The target is an HPt domain-containing protein from Chromatiaceae, possibly a single domain of it: MSPNPVSQFDSLSARDEESALESAGDDAALAAELFEALIMGLPAEIESLRACLGESDWPGLAEYAHQTRGATRYCGVPALDAAIEALERAARASDPLRCSEGLAQVEVQVKRLVEP

The starting binder is a nanobody: EVQLVESGGGLVQPGRSLTLSCAASGFISMPYVMGWYRQAPGKQRELVAAIADEYTKYADSVKGRFTISRDNAKNSIYLQMNSLRPEDTALYYCARVQFDPDEPPHIVWGQGTQVTVSS

The site is a helical surface of the target. It combines nonpolar residues such as Leu30, Leu34, Ala37 and Met40 with acidic Glu33, Glu36 and Glu45, and takes in a stretch from Tyr64 to Tyr74. All three binding loops of the nanobody (CDR1, CDR2 and CDR3) reach it. Residues are numbered sequentially along each chain, without an antibody scheme. All structures and binding changes are computed predictions, not laboratory measurements.

## Design 1: position 55

Replacing tyrosine 55 with valine in CDR2 is predicted to be helpful. The tyrosine rests against the target's Pro43, whereas the valine meets Met40. A compact nonpolar group probably suits this methionine, which several CDR2 residues already touch. Val55 is carried forward.

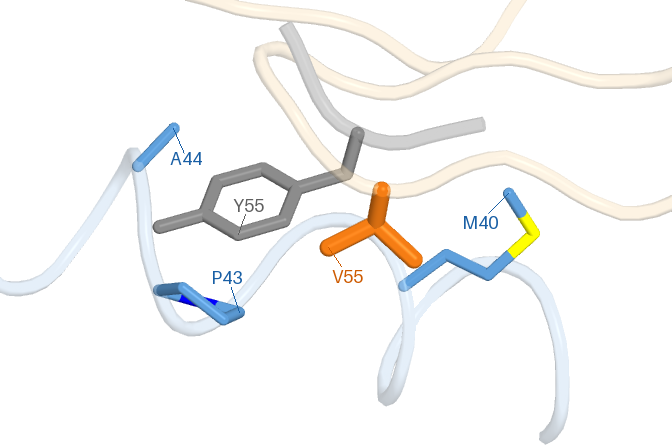
Tyrosine 55 (old side chain, gray) to valine (new, orange), with target residues Met40, Pro43 and Ala44 in blue. Dashes in these pictures mark polar contacts in a single prediction; some don't hold up in repeat predictions, and the text doesn't count them.

## Design 2: position 30

Methionine 30 to arginine, in CDR1, is predicted to be helpful. Methionine lies against the target's Tyr64 and Gln67. Arginine gives up Gln67 but keeps Tyr64, forms a salt bridge with Glu45 and hydrogen-bonds to Ser48. These polar partners plausibly explain the gain, and Arg30 joins Val55 in the best design so far.

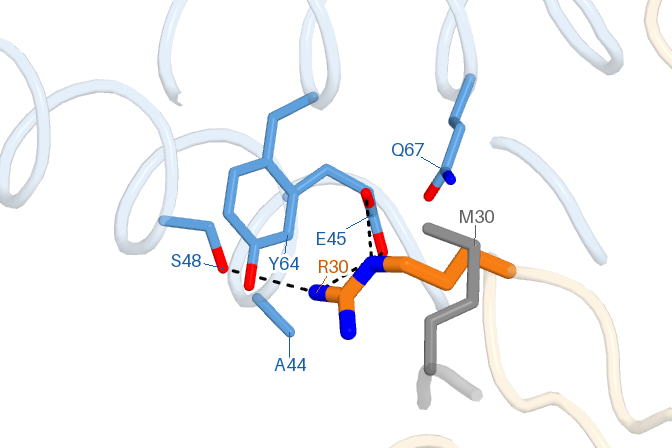
Methionine 30 to arginine near target Glu45, Ser48 and Tyr64, with the old binder overlaid on the new pose.

## Design 3: position 107

In CDR3, isoleucine 107 to threonine is predicted to be harmful. Isoleucine touches the target's Leu30 and Glu33, while the smaller, more polar threonine finds no lasting partner. The lost packing seems to outweigh a new contact between binder Arg30 and target Gln67, and Ile107 stays.

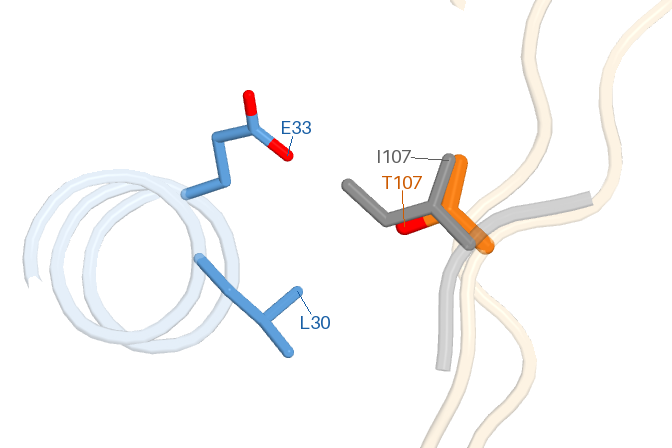
Isoleucine 107 to threonine, beside target Leu30 and Glu33.

## Design 4: position 33

Changing valine 33 to alanine in CDR1 is predicted to be harmless, ranking about level with the best design so far. Both side chains reach the target's Ala37, so a methyl group appears sufficient. With nothing gained, Val33 remains.

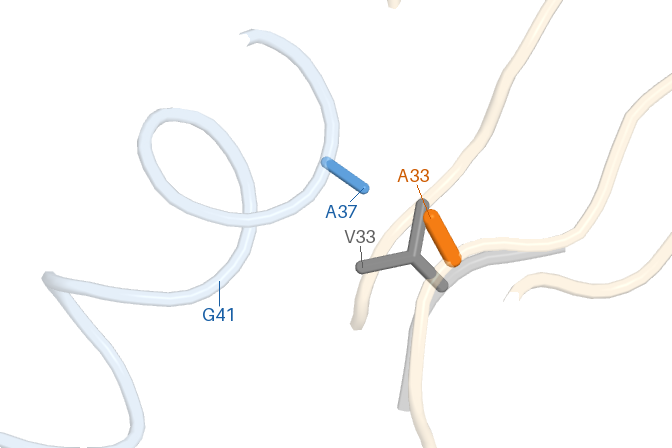
Valine 33 to alanine, with target Ala37 and Gly41.

## Design 5: position 53

Aspartate 53 to asparagine, in CDR2, is predicted to be neutral. Either residue sits against the target's Ala44. The aspartate has no salt bridge to the target, which may be why its charge is dispensable. The replacement is not kept.

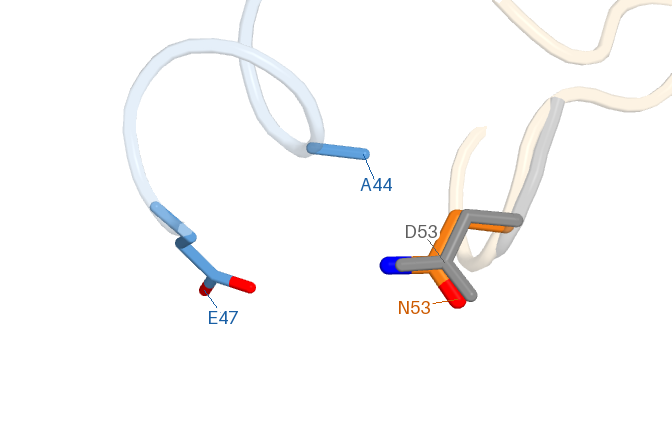
Aspartate 53 to asparagine, near target Ala44 and Glu47.

## Design 6: position 32

The replacement of tyrosine 32 with asparagine in CDR1 is predicted to be helpful. Neither residue touches the target consistently, so the contacts do not explain the gain, though an effect on loop shape is possible. The best design so far now carries Arg30, Asn32 and Val55.

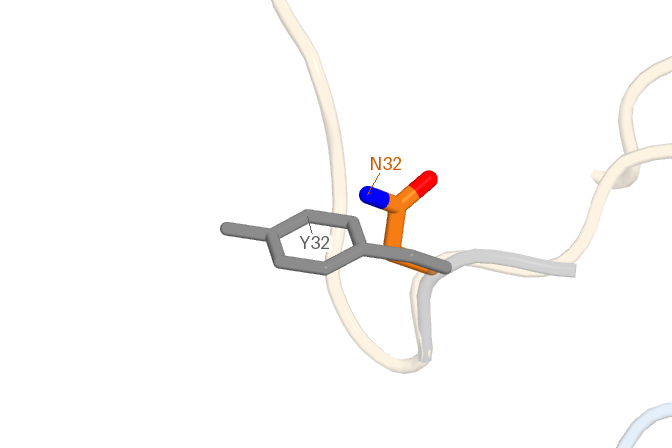
Tyrosine 32 to asparagine, with no target residue close enough to draw.

## Design 7: position 97

Valine 97 to alanine, at the base of CDR3, is predicted to be harmless. Valine leans on the target's Ala37, while alanine only grazes Leu34 and Ala37. Close packing here apparently adds little. Val97 is retained.

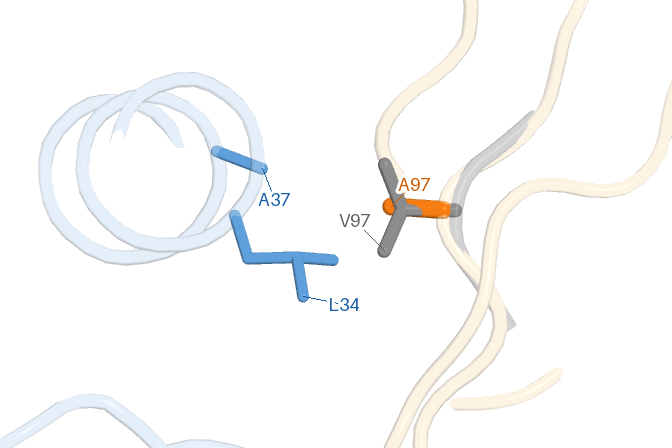
Valine 97 to alanine, beside target Leu34 and Ala37.

## Design 8: position 30

Changing arginine 30 to phenylalanine is predicted to be neutral. The salt bridge and hydrogen bond disappear, but the ring settles among the target's Leu38, Gly41, Leu42, Glu45, Thr68 and Ala71. Binder Pro31 shifts from target Gly41, Glu45 and Ala71 to Ala37, while binder Val33 and Val97 pick up target Met40 and Glu33, respectively. Broader packing seems to make up for the lost polar bonds. Arg30 stays.

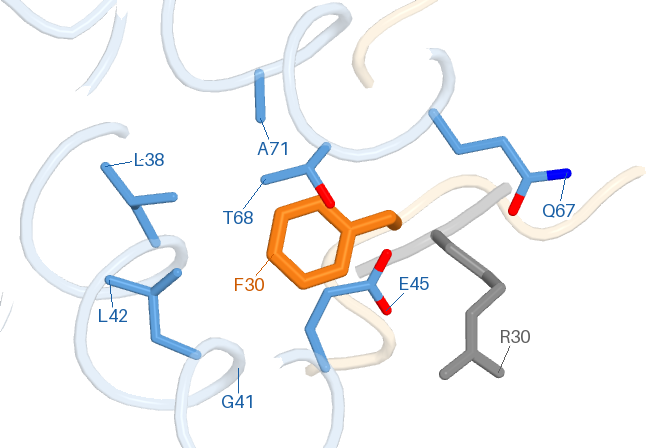
Arginine 30 to phenylalanine, among target Leu38, Gly41, Leu42, Glu45, Thr68 and Ala71.

## Design 9: position 97

Valine 97 to leucine is predicted to be harmful and is set aside. Leucine keeps the target's Ala37 and adds Leu34, so the contacts alone do not explain the loss. Since alanine is tolerated, the longer side chain may crowd the base of CDR3.

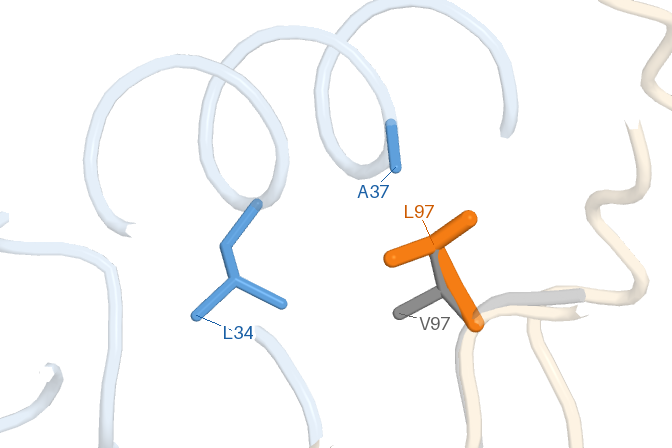
Valine 97 to leucine, with target Leu34 and Ala37.

## Design 10: position 99

In CDR3, phenylalanine 99 to tyrosine is predicted to be harmless. Both rings cover the target's Gly70 and Ala71, small residues that leave room for a flat side chain. With tyrosine, binder positions 99 and 97 both lose target Ala37, at no evident cost. The added hydroxyl brings no advantage, so Phe99 remains.

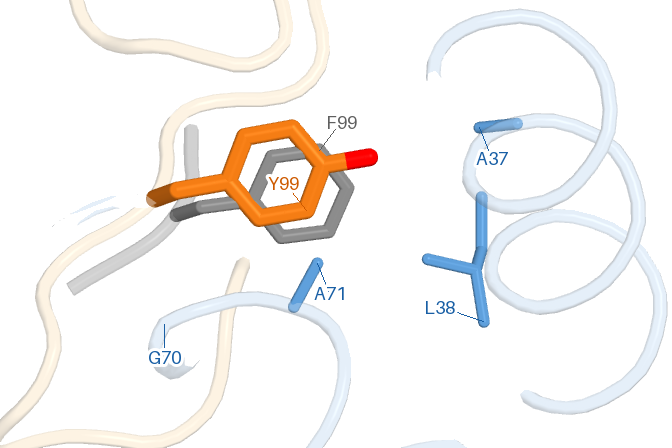
Phenylalanine 99 to tyrosine, near target Ala37, Gly70 and Ala71.

## Design 11: position 30

Returning arginine 30 to methionine is predicted to be harmful. Methionine still touches the target's Glu45, but loses the salt bridge, the hydrogen bond to Ser48 and the contact with Tyr64. This agrees with design 2, now with Asn32 present, and Arg30 is kept.

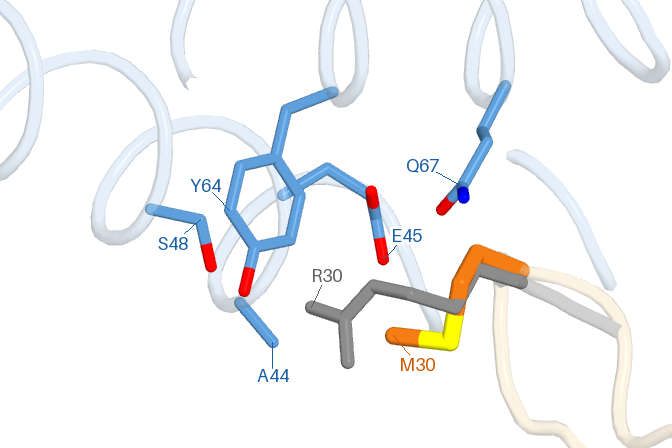
Arginine 30 to methionine, beside target Glu45, Ser48 and Tyr64.

## Design 12: position 53

Aspartate 53 to isoleucine is predicted to be neutral. The contact with the target's Ala44 persists. Acidic, amide and nonpolar side chains all fare alike, suggesting that this CDR2 position is permissive. Asp53 stays.

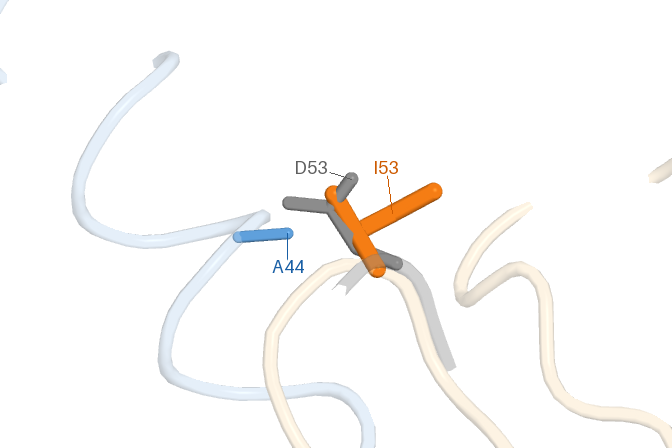
Aspartate 53 to isoleucine, next to target Ala44.

## Design 13: position 50

Replacing alanine 50 with isoleucine in CDR2 is predicted to be harmful. Both meet the target's Met40, so no change of partner accounts for the result. Binder Ala52, Val55 and Lys57 also gather around that methionine, perhaps leaving little room for extra bulk. Ala50 is retained.

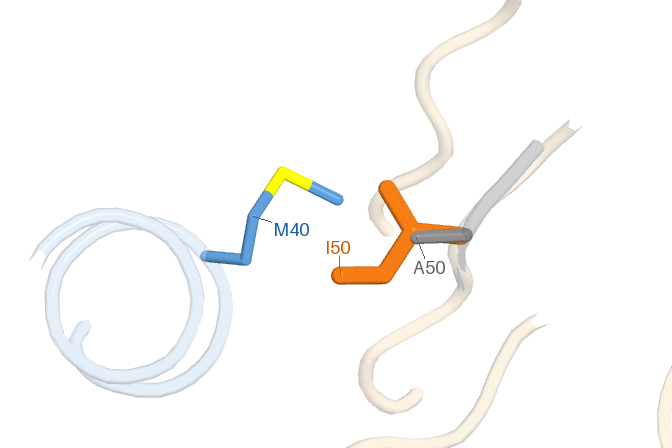
Alanine 50 to isoleucine, with target Met40.

## Design 14: position 30

Arginine 30 to serine is predicted to be harmful and is not adopted. Serine merely brushes the target's Glu45 and Gln67, and seems too short to supply either arginine's polar bonds or phenylalanine's packing. The effect extends to CDR3, where binder Glu103 and Pro104 lose their contacts with target Tyr74.

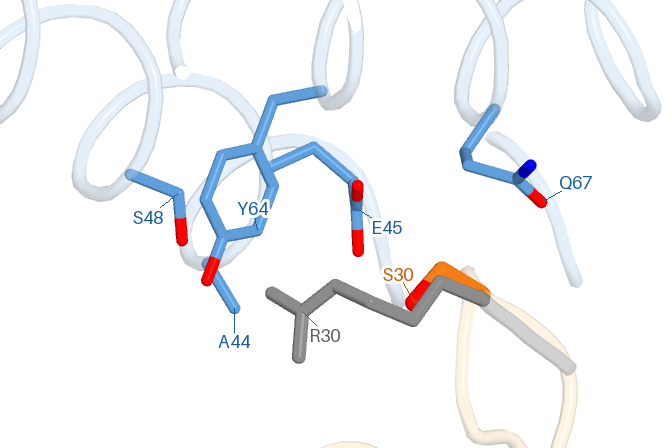
Arginine 30 to serine, near target Glu45, Ser48, Tyr64 and Gln67.

## Design 15: position 31

In CDR1, proline 31 to aspartate is predicted to be harmful. Proline fits against the target's Gly41, Glu45 and Ala71. Aspartate keeps only Glu45, bringing two negative charges together, and binder Arg30 loses both its salt bridge and its contact with target Tyr64. Repulsion and the loss of proline's rigidity probably outweigh new contacts from binder Val33 to target Met40 and from binder Phe99 to target Cys75. Pro31 stays.

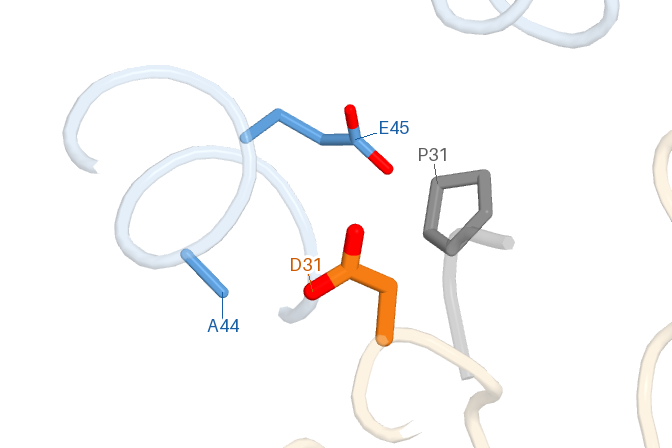
Proline 31 to aspartate near target Ala44 and Glu45, with the old binder overlaid on the new pose.

## Design 16: position 28

Isoleucine 28 to threonine, in CDR1, is predicted to be harmless. Neither side chain has a stable partner on the target, which fits the indifference to added polarity. The best design so far keeps Ile28.

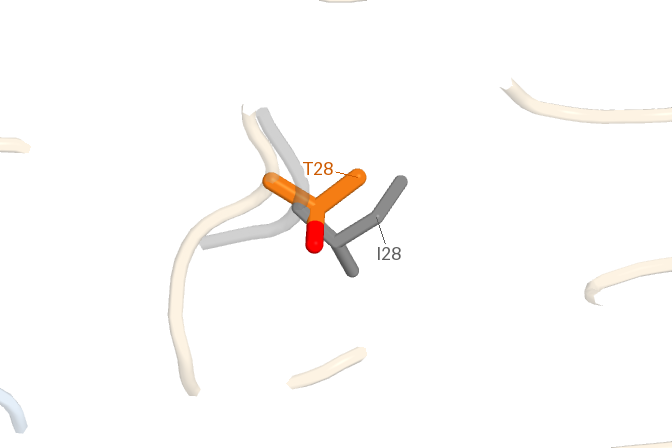
Isoleucine 28 to threonine, with no target residue near enough to show.

## Design 17: position 106

Changing histidine 106 to lysine in CDR3 is predicted to be neutral. Its binder neighbours Pro105 and Ile107 both engage the target, but neither histidine nor lysine does so steadily. The added charge finds no target partner, and His106 remains.

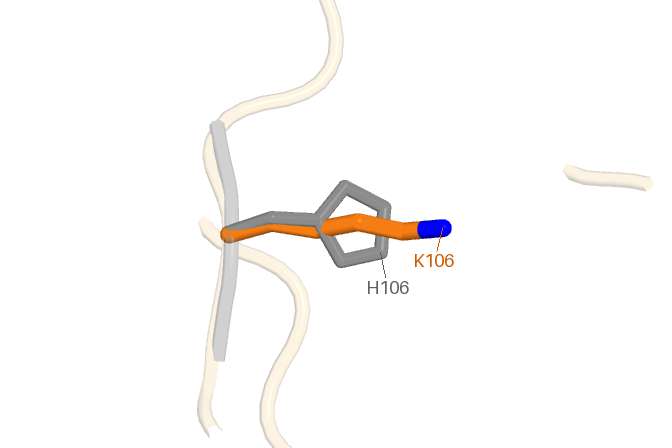
Histidine 106 to lysine, with no target residue within drawing range.

## Design 18: position 31

Proline 31 to isoleucine is predicted to be harmful and is dropped. Isoleucine trades proline's partners for the target's Leu38. Binder Arg30 and Phe99 gain contacts, but target Tyr74 loses its backbone hydrogen bonds with binder Pro101 and Glu103, along with its packing against Pro104. As both a charged and a nonpolar replacement fare worse, proline's compact, rigid ring may help seat the loops.

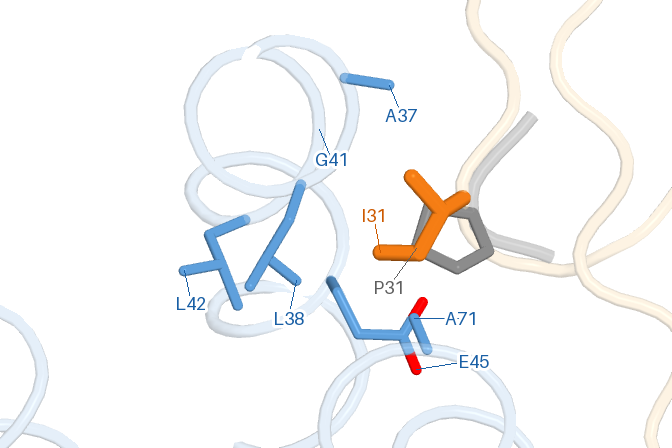
Proline 31 to isoleucine, among target Leu38, Gly41, Glu45 and Ala71.

## Design 19: position 57

Lysine 57 to tryptophan, in CDR2, is predicted to be harmful. Lysine lies along the target's Met40 and forms a salt bridge with Glu36, while tryptophan preserves only the Met40 contact. Binder Val55 gains target Pro43, but that apparently cannot offset the lost charge pair. Lys57 is kept.

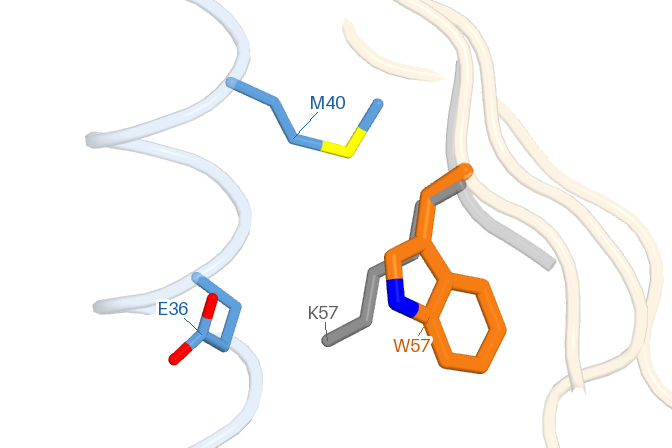
Lysine 57 to tryptophan, beside target Glu36 and Met40.

## What the target wants

The best overall is design 6, which combines tyrosine 55 to valine, methionine 30 to arginine and tyrosine 32 to asparagine. Its predicted binding ranks far above that of the start, and its interface is modelled with confidence.

Its sequence is: EVQLVESGGGLVQPGRSLTLSCAASGFISRPNVMGWYRQAPGKQRELVAAIADEVTKYADSVKGRFTISRDNAKNSIYLQMNSLRPEDTALYYCARVQFDPDEPPHIVWGQGTQVTVSS

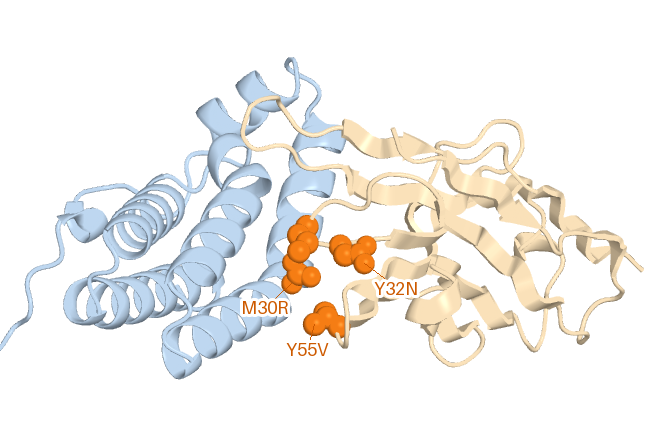
The final complex, with the target pale blue, the binder pale orange and side chains that differ from the start as orange spheres.

In CDR1, the predictions favor arginine at position 30 to pair with target Glu45 and Ser48, or phenylalanine to pack broadly instead. They prefer proline at 31 and, for unclear reasons, asparagine over tyrosine at 32. In CDR2, they favor compact Ala50 and Val55 around target Met40, with Lys57 reaching target Glu36.

In CDR3, they favor nonpolar Ile107 against target Leu30 and accept either phenylalanine or tyrosine at 99. The binder stretch from Pro101 to Pro105 holds target Tyr74, though no replacement tests it directly. Binder positions 28, 33, 53 and 106 tolerate the replacements tried.

The predictions argue against extra bulk at 50 or 97, methionine or serine at 30, threonine at 107, an acid or a branched side chain at 31, and giving up the salt bridge at 57.